# Side-chain changes in a minibinder against a FeoA family protein

The site on this FeoA family protein from Synergistota posed a mixed chemical problem. An exposed strand edge offered backbone hydrogen bonds, a neighbouring helix added nonpolar surface, and charged side chains lay around both. A binder had to cover the nonpolar part without stranding polar groups away from water.

Target sequence: MGMAKETRLSELAPGIAARVTGVEGDKDLRRRVLDMGLVPGTEVRVQRRAPLGDPVSVVFRGYELSLRLPEAQSVRVALCGGGCGGCGGCGGCR

Starting binder, 64 residues: SSIRVRIRRLDENSVVVFLEDENGRRKAFLIDLNKPDEYFAEFPDSGTSARIVVVGGRVYIFVQ

A model of the two together, with the target as the first chain:
């Protein structure tokens, strides 16, 4: 069992930045999410969420990307722990 | 309307719709072609919007 602060993109509140640690789900879902560029190491920030939590809007790579809830649930993230360099230094300051 | 639209096929069942308004604001939508669905995109700075409809394995985009 890991002790890291890890959650799903679908659980983040608007304004929260995080780093993708992995993608789970069935094969087609994982490929779709990974091919969009949501790969481990990618930094994302939740822009907004619709009232029912779907869709989830995130900013990454210069785009505001809208994800349906199953897609957002498939993305594992580690929270940026209020670090010295923002999301660029997630997992600790150096 | 001045929204630039680009569609990228990822695989047999998936596409990405990219929208860019005249101010350079960029939005993207990851779409499962097997799931009938609807997305709305608003670009408040330019006063434009778009509706994306997924039906029958196809994507239809209406700029407003």
């Amino acid at each position: 069992m890991g002790m890291a602060k890890e959650t799903r993109l679908s659980e983040l509140a608007p304004g929260i930045a995080a780093r993708v640690t992995g993608v789970e789900g069935d094969k087609d879902l994982r490929r779709r999410v990974l091919d969009m560029g949501l790969v481990p190491g990618t930094e994302v920030r939740v822009q907004r969420r619709a009232p029912l939590g779907d869709p989830v809007s995130v900013v990454f790579r210069g785009y505001e990307l809208s994800l349906r809830l199953p897609e957002a649930q498939s993305v594992r993230v580690a929270l940026c722990g209020g670090g010295c360099g923002g999301c660029g230094g997630c997992g600790g300051c150096r | 309307s001045s929204i630039r639209v680009r569609i990228r096929r990822l695989d047999e069942n998936s596409v990405v719709v990219f929208l860019e308004d005249e101010n350079g604001r960029r939005k993207a939508f990851l779409i499962d072609l097997n799931k009938p669905d609807e997305y709305f995109a608003e670009f408040p700075d330019s006063g434009t919007s778009a509706r994306i409809v997924v039906v029958g394995g196809r994507v239809y985009i209406f700029v407003q």

All structures and binding effects described here were computed, and none is an experimental finding.

In the starting model, the binder's third strand paired with the target's edge, Arg26 and Ala28 making backbone hydrogen bonds to target Glu64 and Ala28 also to target Ser66. The binder's first two strands faced the helix carrying target Arg32 and Met36, and its fourth met target Arg68. Each round made substitutions in the working design, meaning the best binder so far.

## The paired strand and its flanking charges

Round 1 made Lys27Glu, and per the model, binding moved sharply downward relative to the working design. Binder Lys27 had formed a salt bridge with target Glu64, whereas the variant could not be placed reliably on the target. The reversal probably turned an attraction into a repulsion right beside the strand pairing.

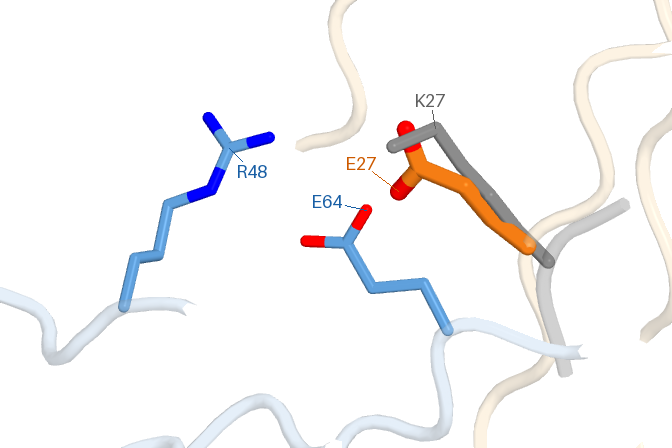
Lys27Glu is shown with the old side chain in gray, the new one in orange, and target Arg48 and Glu64 in blue. Here and below, any dashes link polar atoms that lie close in one sampled model; the text counts only contacts that most of the models share.

In round 2, predicted binding after Asp32Asn/Asp37Ile was far worse than that of the working design. Binder Asp32 had formed a salt bridge with target Arg32, and binder Asp37 another with target Arg68. With both charges removed, no dependable complex emerged. Lost electrostatic attraction was a plausible cause, though neither substitution was tested alone.

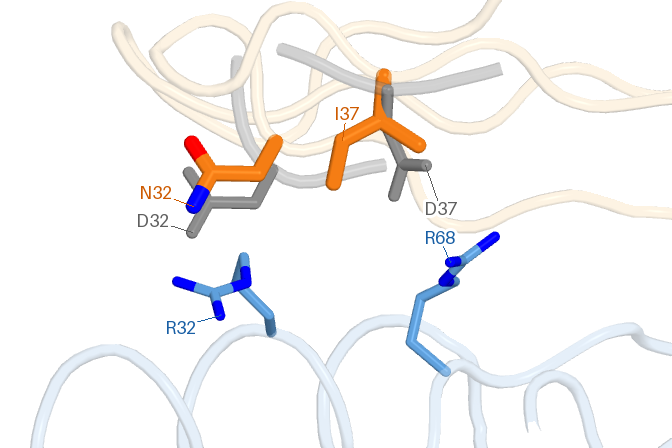
Asp32Asn/Asp37Ile is shown with target Arg32 and Arg68.

Under the Leu30Phe/Glu38Val variant of round 3, interaction with the target was predicted to be strongly disfavoured. Binder Leu30 had nestled among target Arg32, Val33, Met36, Leu67 and Glu71, while binder Glu38 had hydrogen-bonded through its backbone to target Arg68. The variant's position was uncertain. A rigid ring may have fitted poorly in the leucine's place, but the valine could also have contributed.

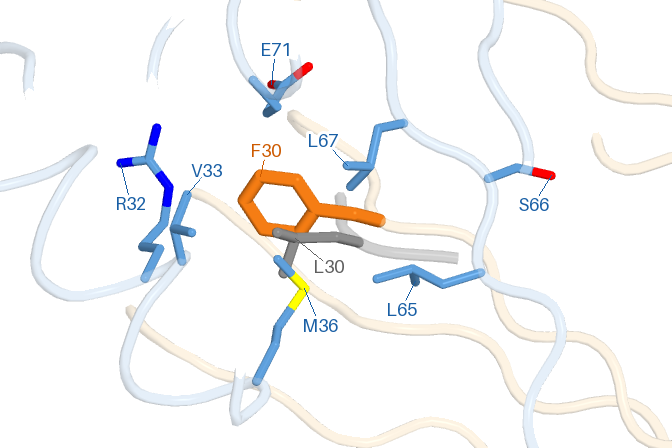
Leu30Phe is shown among target Arg32, Val33, Met36, Leu67 and Glu71.

Round 4 introduced Ala28Lys, and modelled binding fell steeply. The methyl group of binder Ala28 had rested against target Tyr63 and Leu65, in the middle of the paired strand. Lysine gave no trustworthy bound structure, perhaps because a long, charged chain could not fit there with the backbones still in hydrogen-bonding range.

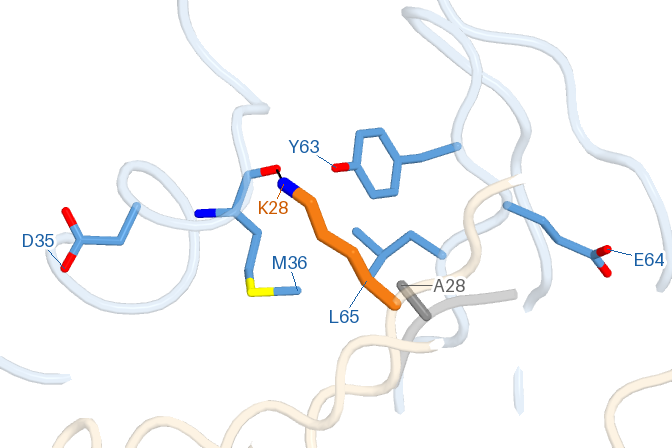
Ala28Lys is shown with target Asp35, Met36, Tyr63, Glu64 and Leu65.

Computed binding after Leu30His, in round 5, was much worse than that of the working design. The leucine's packing between the target's helix and strand gave way to an unresolved arrangement. This lone substitution showed that position 30 was sensitive in itself. Histidine is flat and polar, and presumably made a poor partner for target Met36 and Leu67.

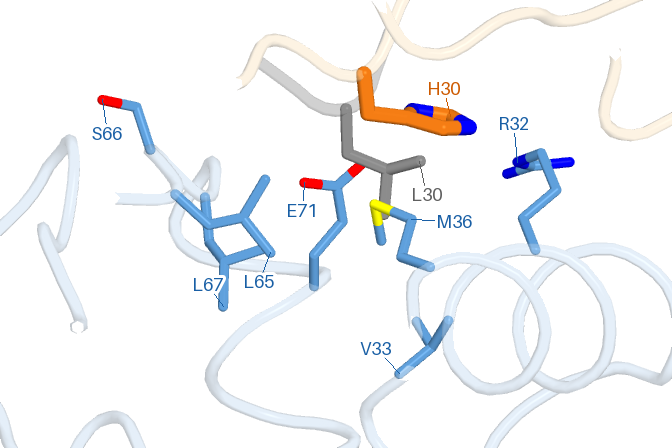
Leu30His is shown among target Arg32, Val33, Met36, Leu67 and Glu71.

## Across the face of the binder's sheet

Under Arg8Lys, in round 6, interaction with the target was predicted to be essentially unaffected. Neither residue kept a persistent contact with the target from this first-strand position, and the positive charge was conserved. The starting sequence remained the working design.

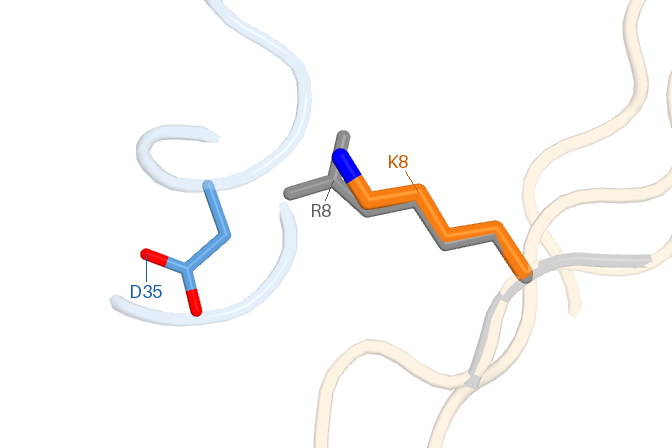
Arg8Lys is shown with target Asp35.

Round 7 made Arg26Leu/Tyr39Asn, and per the model, binding moved far downward. Binder Arg26 had lain against target Tyr63 while pairing with the backbone of target Glu64, and binder Tyr39 had leaned on target Arg68. The variant found no convincing placement. Leucine can make the same backbone bonds as arginine, so altered side-chain packing at either position seemed the likelier cause.

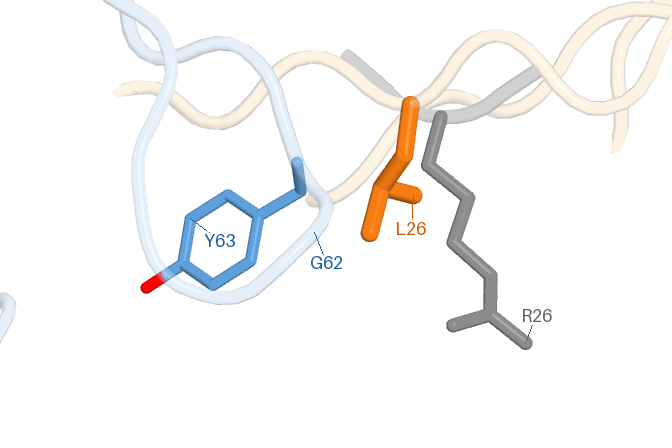
Arg26Leu is shown with target Gly62 and Tyr63.

In round 8, expected binding after Ala28Leu was far poorer than that of the working design. Where alanine had fitted against target Tyr63 and Leu65, leucine yielded no reliable complex. Since a nonpolar replacement fared as badly as lysine had, the limit at this position appeared to be size.

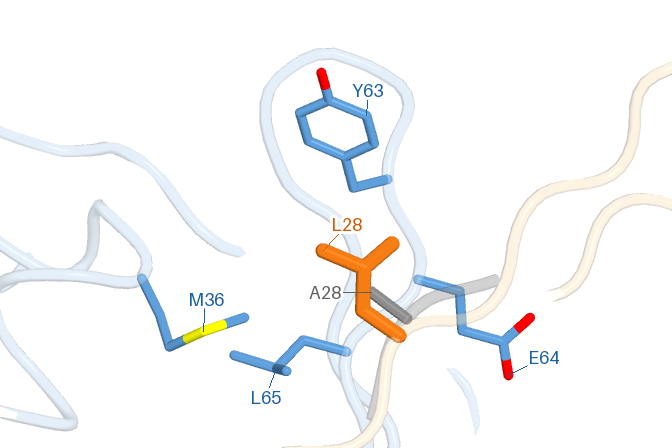
Ala28Leu is shown with target Met36, Tyr63, Glu64 and Leu65.

Under Phe18Met/Leu30Gln, in round 9, the modelled interaction was heavily disfavoured. Binder Phe18 had covered target Met36 and Tyr63, and binder Leu30 had touched the same methionine. The new contacts could not be assigned with confidence. A polar amide at position 30 may have shared histidine's difficulty, although the loss of the ring at position 18 could not be separated from it.

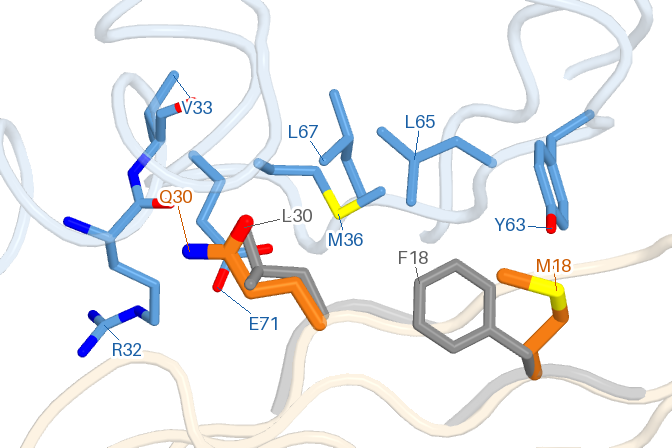
Phe18Met/Leu30Gln is laid onto the earlier design's pose, with target residues including Met36, Tyr63 and Leu67.

Round 10 introduced Ser14Tyr/Val16Ile, and predicted binding dropped a long way. On the binder's second strand, Ser14 had touched target Arg32 and Val16 had touched target Met36. Both replacements were larger, and the model no longer settled on a bound arrangement. Crowding against the helix, from either or both, was a reasonable inference.

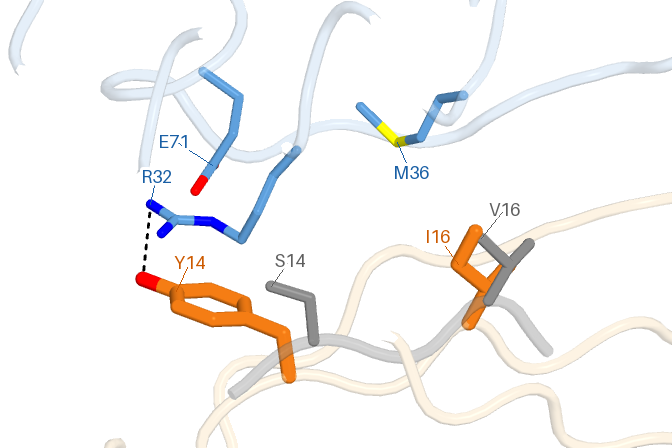
Ser14Tyr/Val16Ile is shown with target Arg32, Met36 and Glu71.

Computed binding after Lys27Arg/Phe29Tyr, in round 11, was worse than that of the working design. Binder Arg27 kept the salt bridge to target Glu64 but also came near the positive charge of target Arg48. Binder Tyr29 rested on target Ser66 as phenylalanine had. Repulsion between the arginines may have caused the decline, though the added hydroxyl was not ruled out.

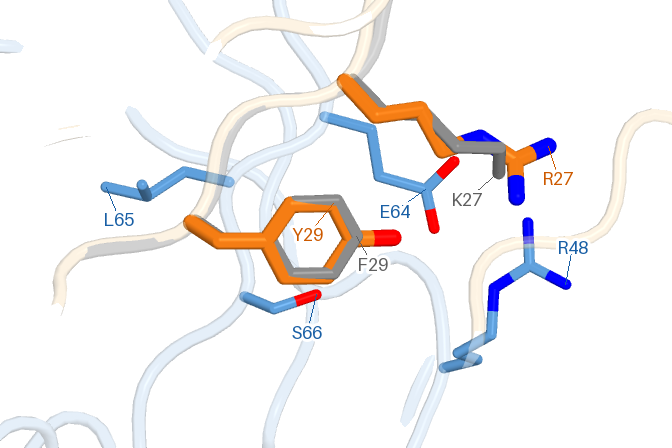
Lys27Arg/Phe29Tyr is shown with target Arg48, Glu64, Leu65 and Ser66.

## The fourth strand and the surface around target Arg68

Under Leu10Tyr/Tyr39Leu, in round 12, interaction was predicted to be strongly disfavoured. Binder Leu10 had contacted target Asp35, and binder Tyr39 had covered target Arg68. With no well-defined complex to inspect, added bulk near the helix and loss of the ring at position 39 both remained possible explanations.

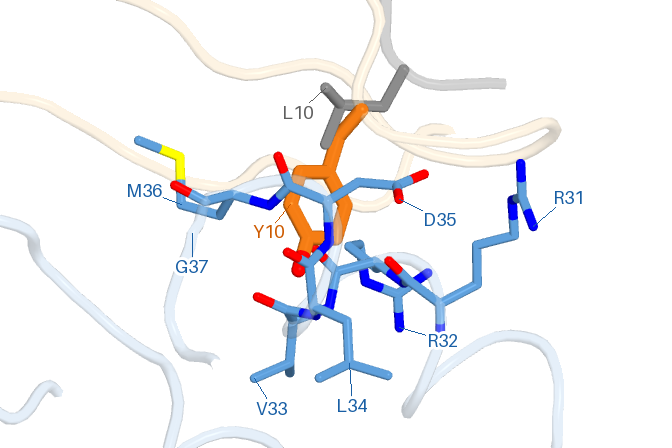
Leu10Tyr is laid onto the earlier design's pose, beside target residues Arg31 through Gly37.

Round 13 made Tyr39Ala alone, and modelled binding moved sharply downward. The ring that had lain on target Arg68 was gone, and the binder's placement became uncertain. Aromatic faces pack well against arginine, so the result suggested that a broad side chain mattered here, consistent with the asparagine and leucine variants.

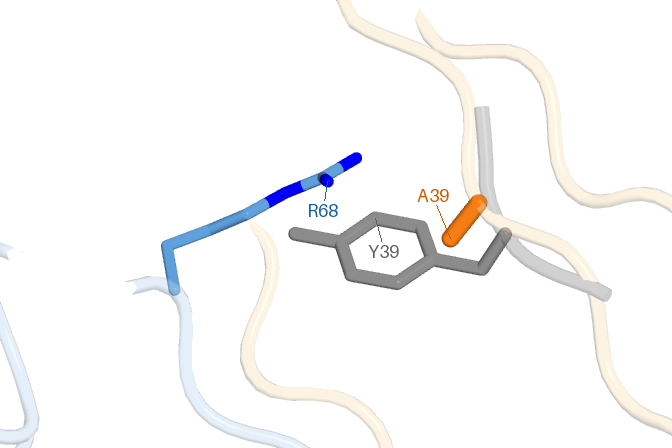
Tyr39Ala is shown with target Arg68.

In round 14, predicted binding after Ser14Ala/Tyr39Trp was better than that of the working design. Binder Trp39 kept the contact with target Arg68 and extended to target Pro55, Ser66 and Leu67, while binder Ala14 touched target Arg32 as serine had. Elsewhere, binder Leu10 shifted from target Asp35 to Arg32, and that arginine left binder Asp32 to form a salt bridge with binder Asp11. The wider reach of the indole was a plausible source of the gain, but its effect was not isolated from that of the alanine. Both substitutions entered the working design.

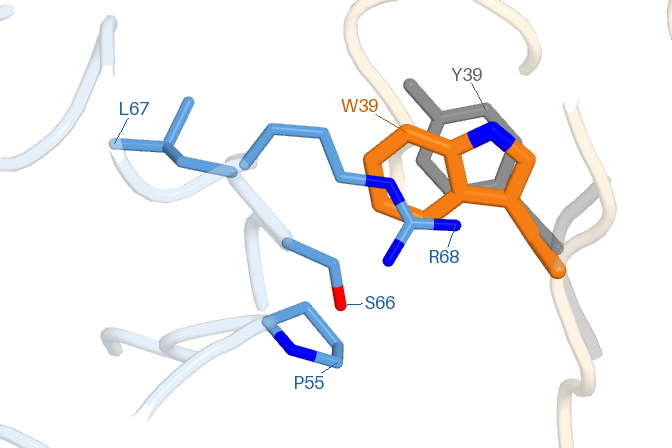
Tyr39Trp is shown with target Pro55, Ser66, Leu67 and Arg68.

## The helix face around target Met36

Under Val16Ala, in round 15, the computed interaction was favoured over that of the updated working design. Alanine still touched target Met36, while target Tyr63 lost contact with binder Phe18 and was now met by binder Ala28, as it had been at the start. A smaller side chain may have let the sheet settle more comfortably over the methionine, which also fitted the poor result of the isoleucine-containing variant. Ala16 was carried forward.

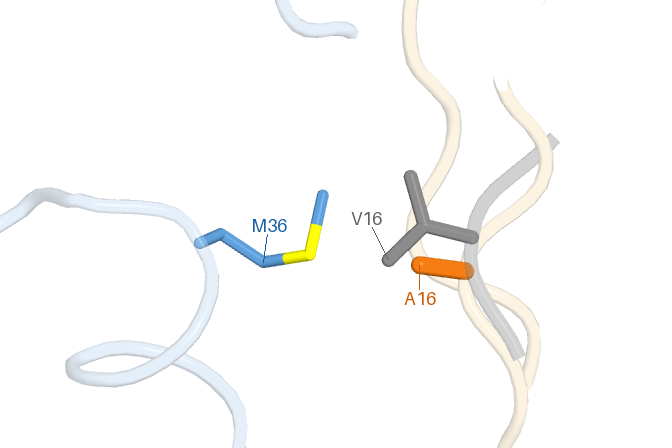
Val16Ala is shown with target Met36.

Round 16 made Leu30Asn/Glu38Lys, and per the model, binding fell far below that of the working design. Binder Asn30 hydrogen-bonded to the backbone of target Arg32 and still touched target Met36, but lacked leucine's packing against target Arg32, Leu67 and Glu71. Binder Lys38 preserved the backbone bond to target Arg68. Nearby, target Tyr63 returned from binder Ala28 to Phe18, and target Arg32 regained its salt bridge with binder Asp32 while losing its packing with binder Asp11. Reduced nonpolar contact at position 30 probably contributed, although a new positive charge near target Arg68 might also have hurt. Neither substitution was kept.

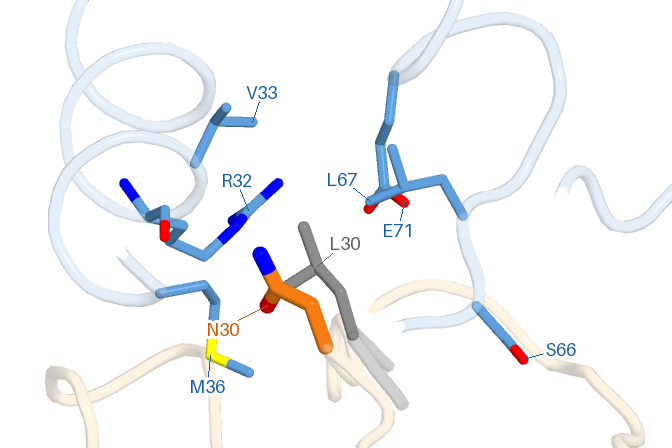
Leu30Asn is shown among target Arg32, Val33, Met36, Leu67 and Glu71.

## The interface as a whole

The best design overall carried Ser14Ala/Val16Ala/Tyr39Trp. It was predicted to bind far better than the starting binder, and its interface was modelled with confidence.

Final sequence: SSIRVRIRRLDENAVAVFLEDENGRRKAFLIDLNKPDEWFAEFPDSGTSARIVVVGGRVYIFVQ

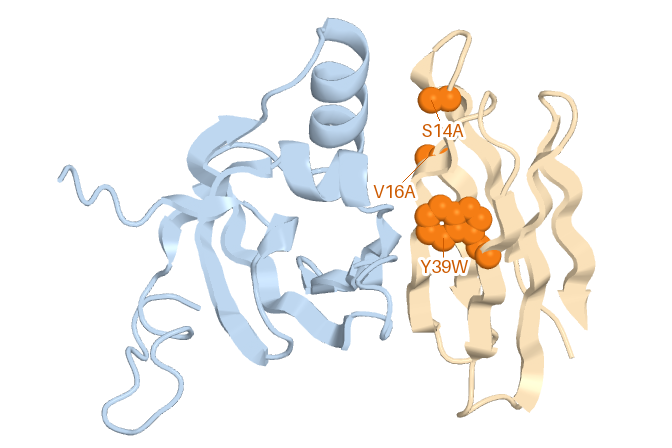
The whole final complex is shown with the target in pale blue, the binder in pale orange, and the side chains that differ from the start as orange spheres.

The predictions favoured a binder strand paired with the backbone of target Glu64 and Ser66, with a small alanine at binder position 28 and an aliphatic leucine at position 30 reaching target Met36 and Leu67. They also favoured a large aromatic at binder position 39, against target Arg68, and small residues facing the helix. Alanine at position 16 helped on its own, whereas alanine at 14 and tryptophan at 39 were supported only as a pair.

Among the charges, the best model kept binder Lys27 opposite target Glu64, with binder Asp11 and Asp37 opposite target Arg32 and Arg68, respectively. The predictions argued against bulk at binder position 28, a negative charge at 27, and polar or ring-shaped replacements at 30, and against removing the ring at 39. On the weaker evidence of paired substitutions, they also discouraged enlarging positions 14 and 16 together or neutralising both Asp32 and Asp37 on the binder.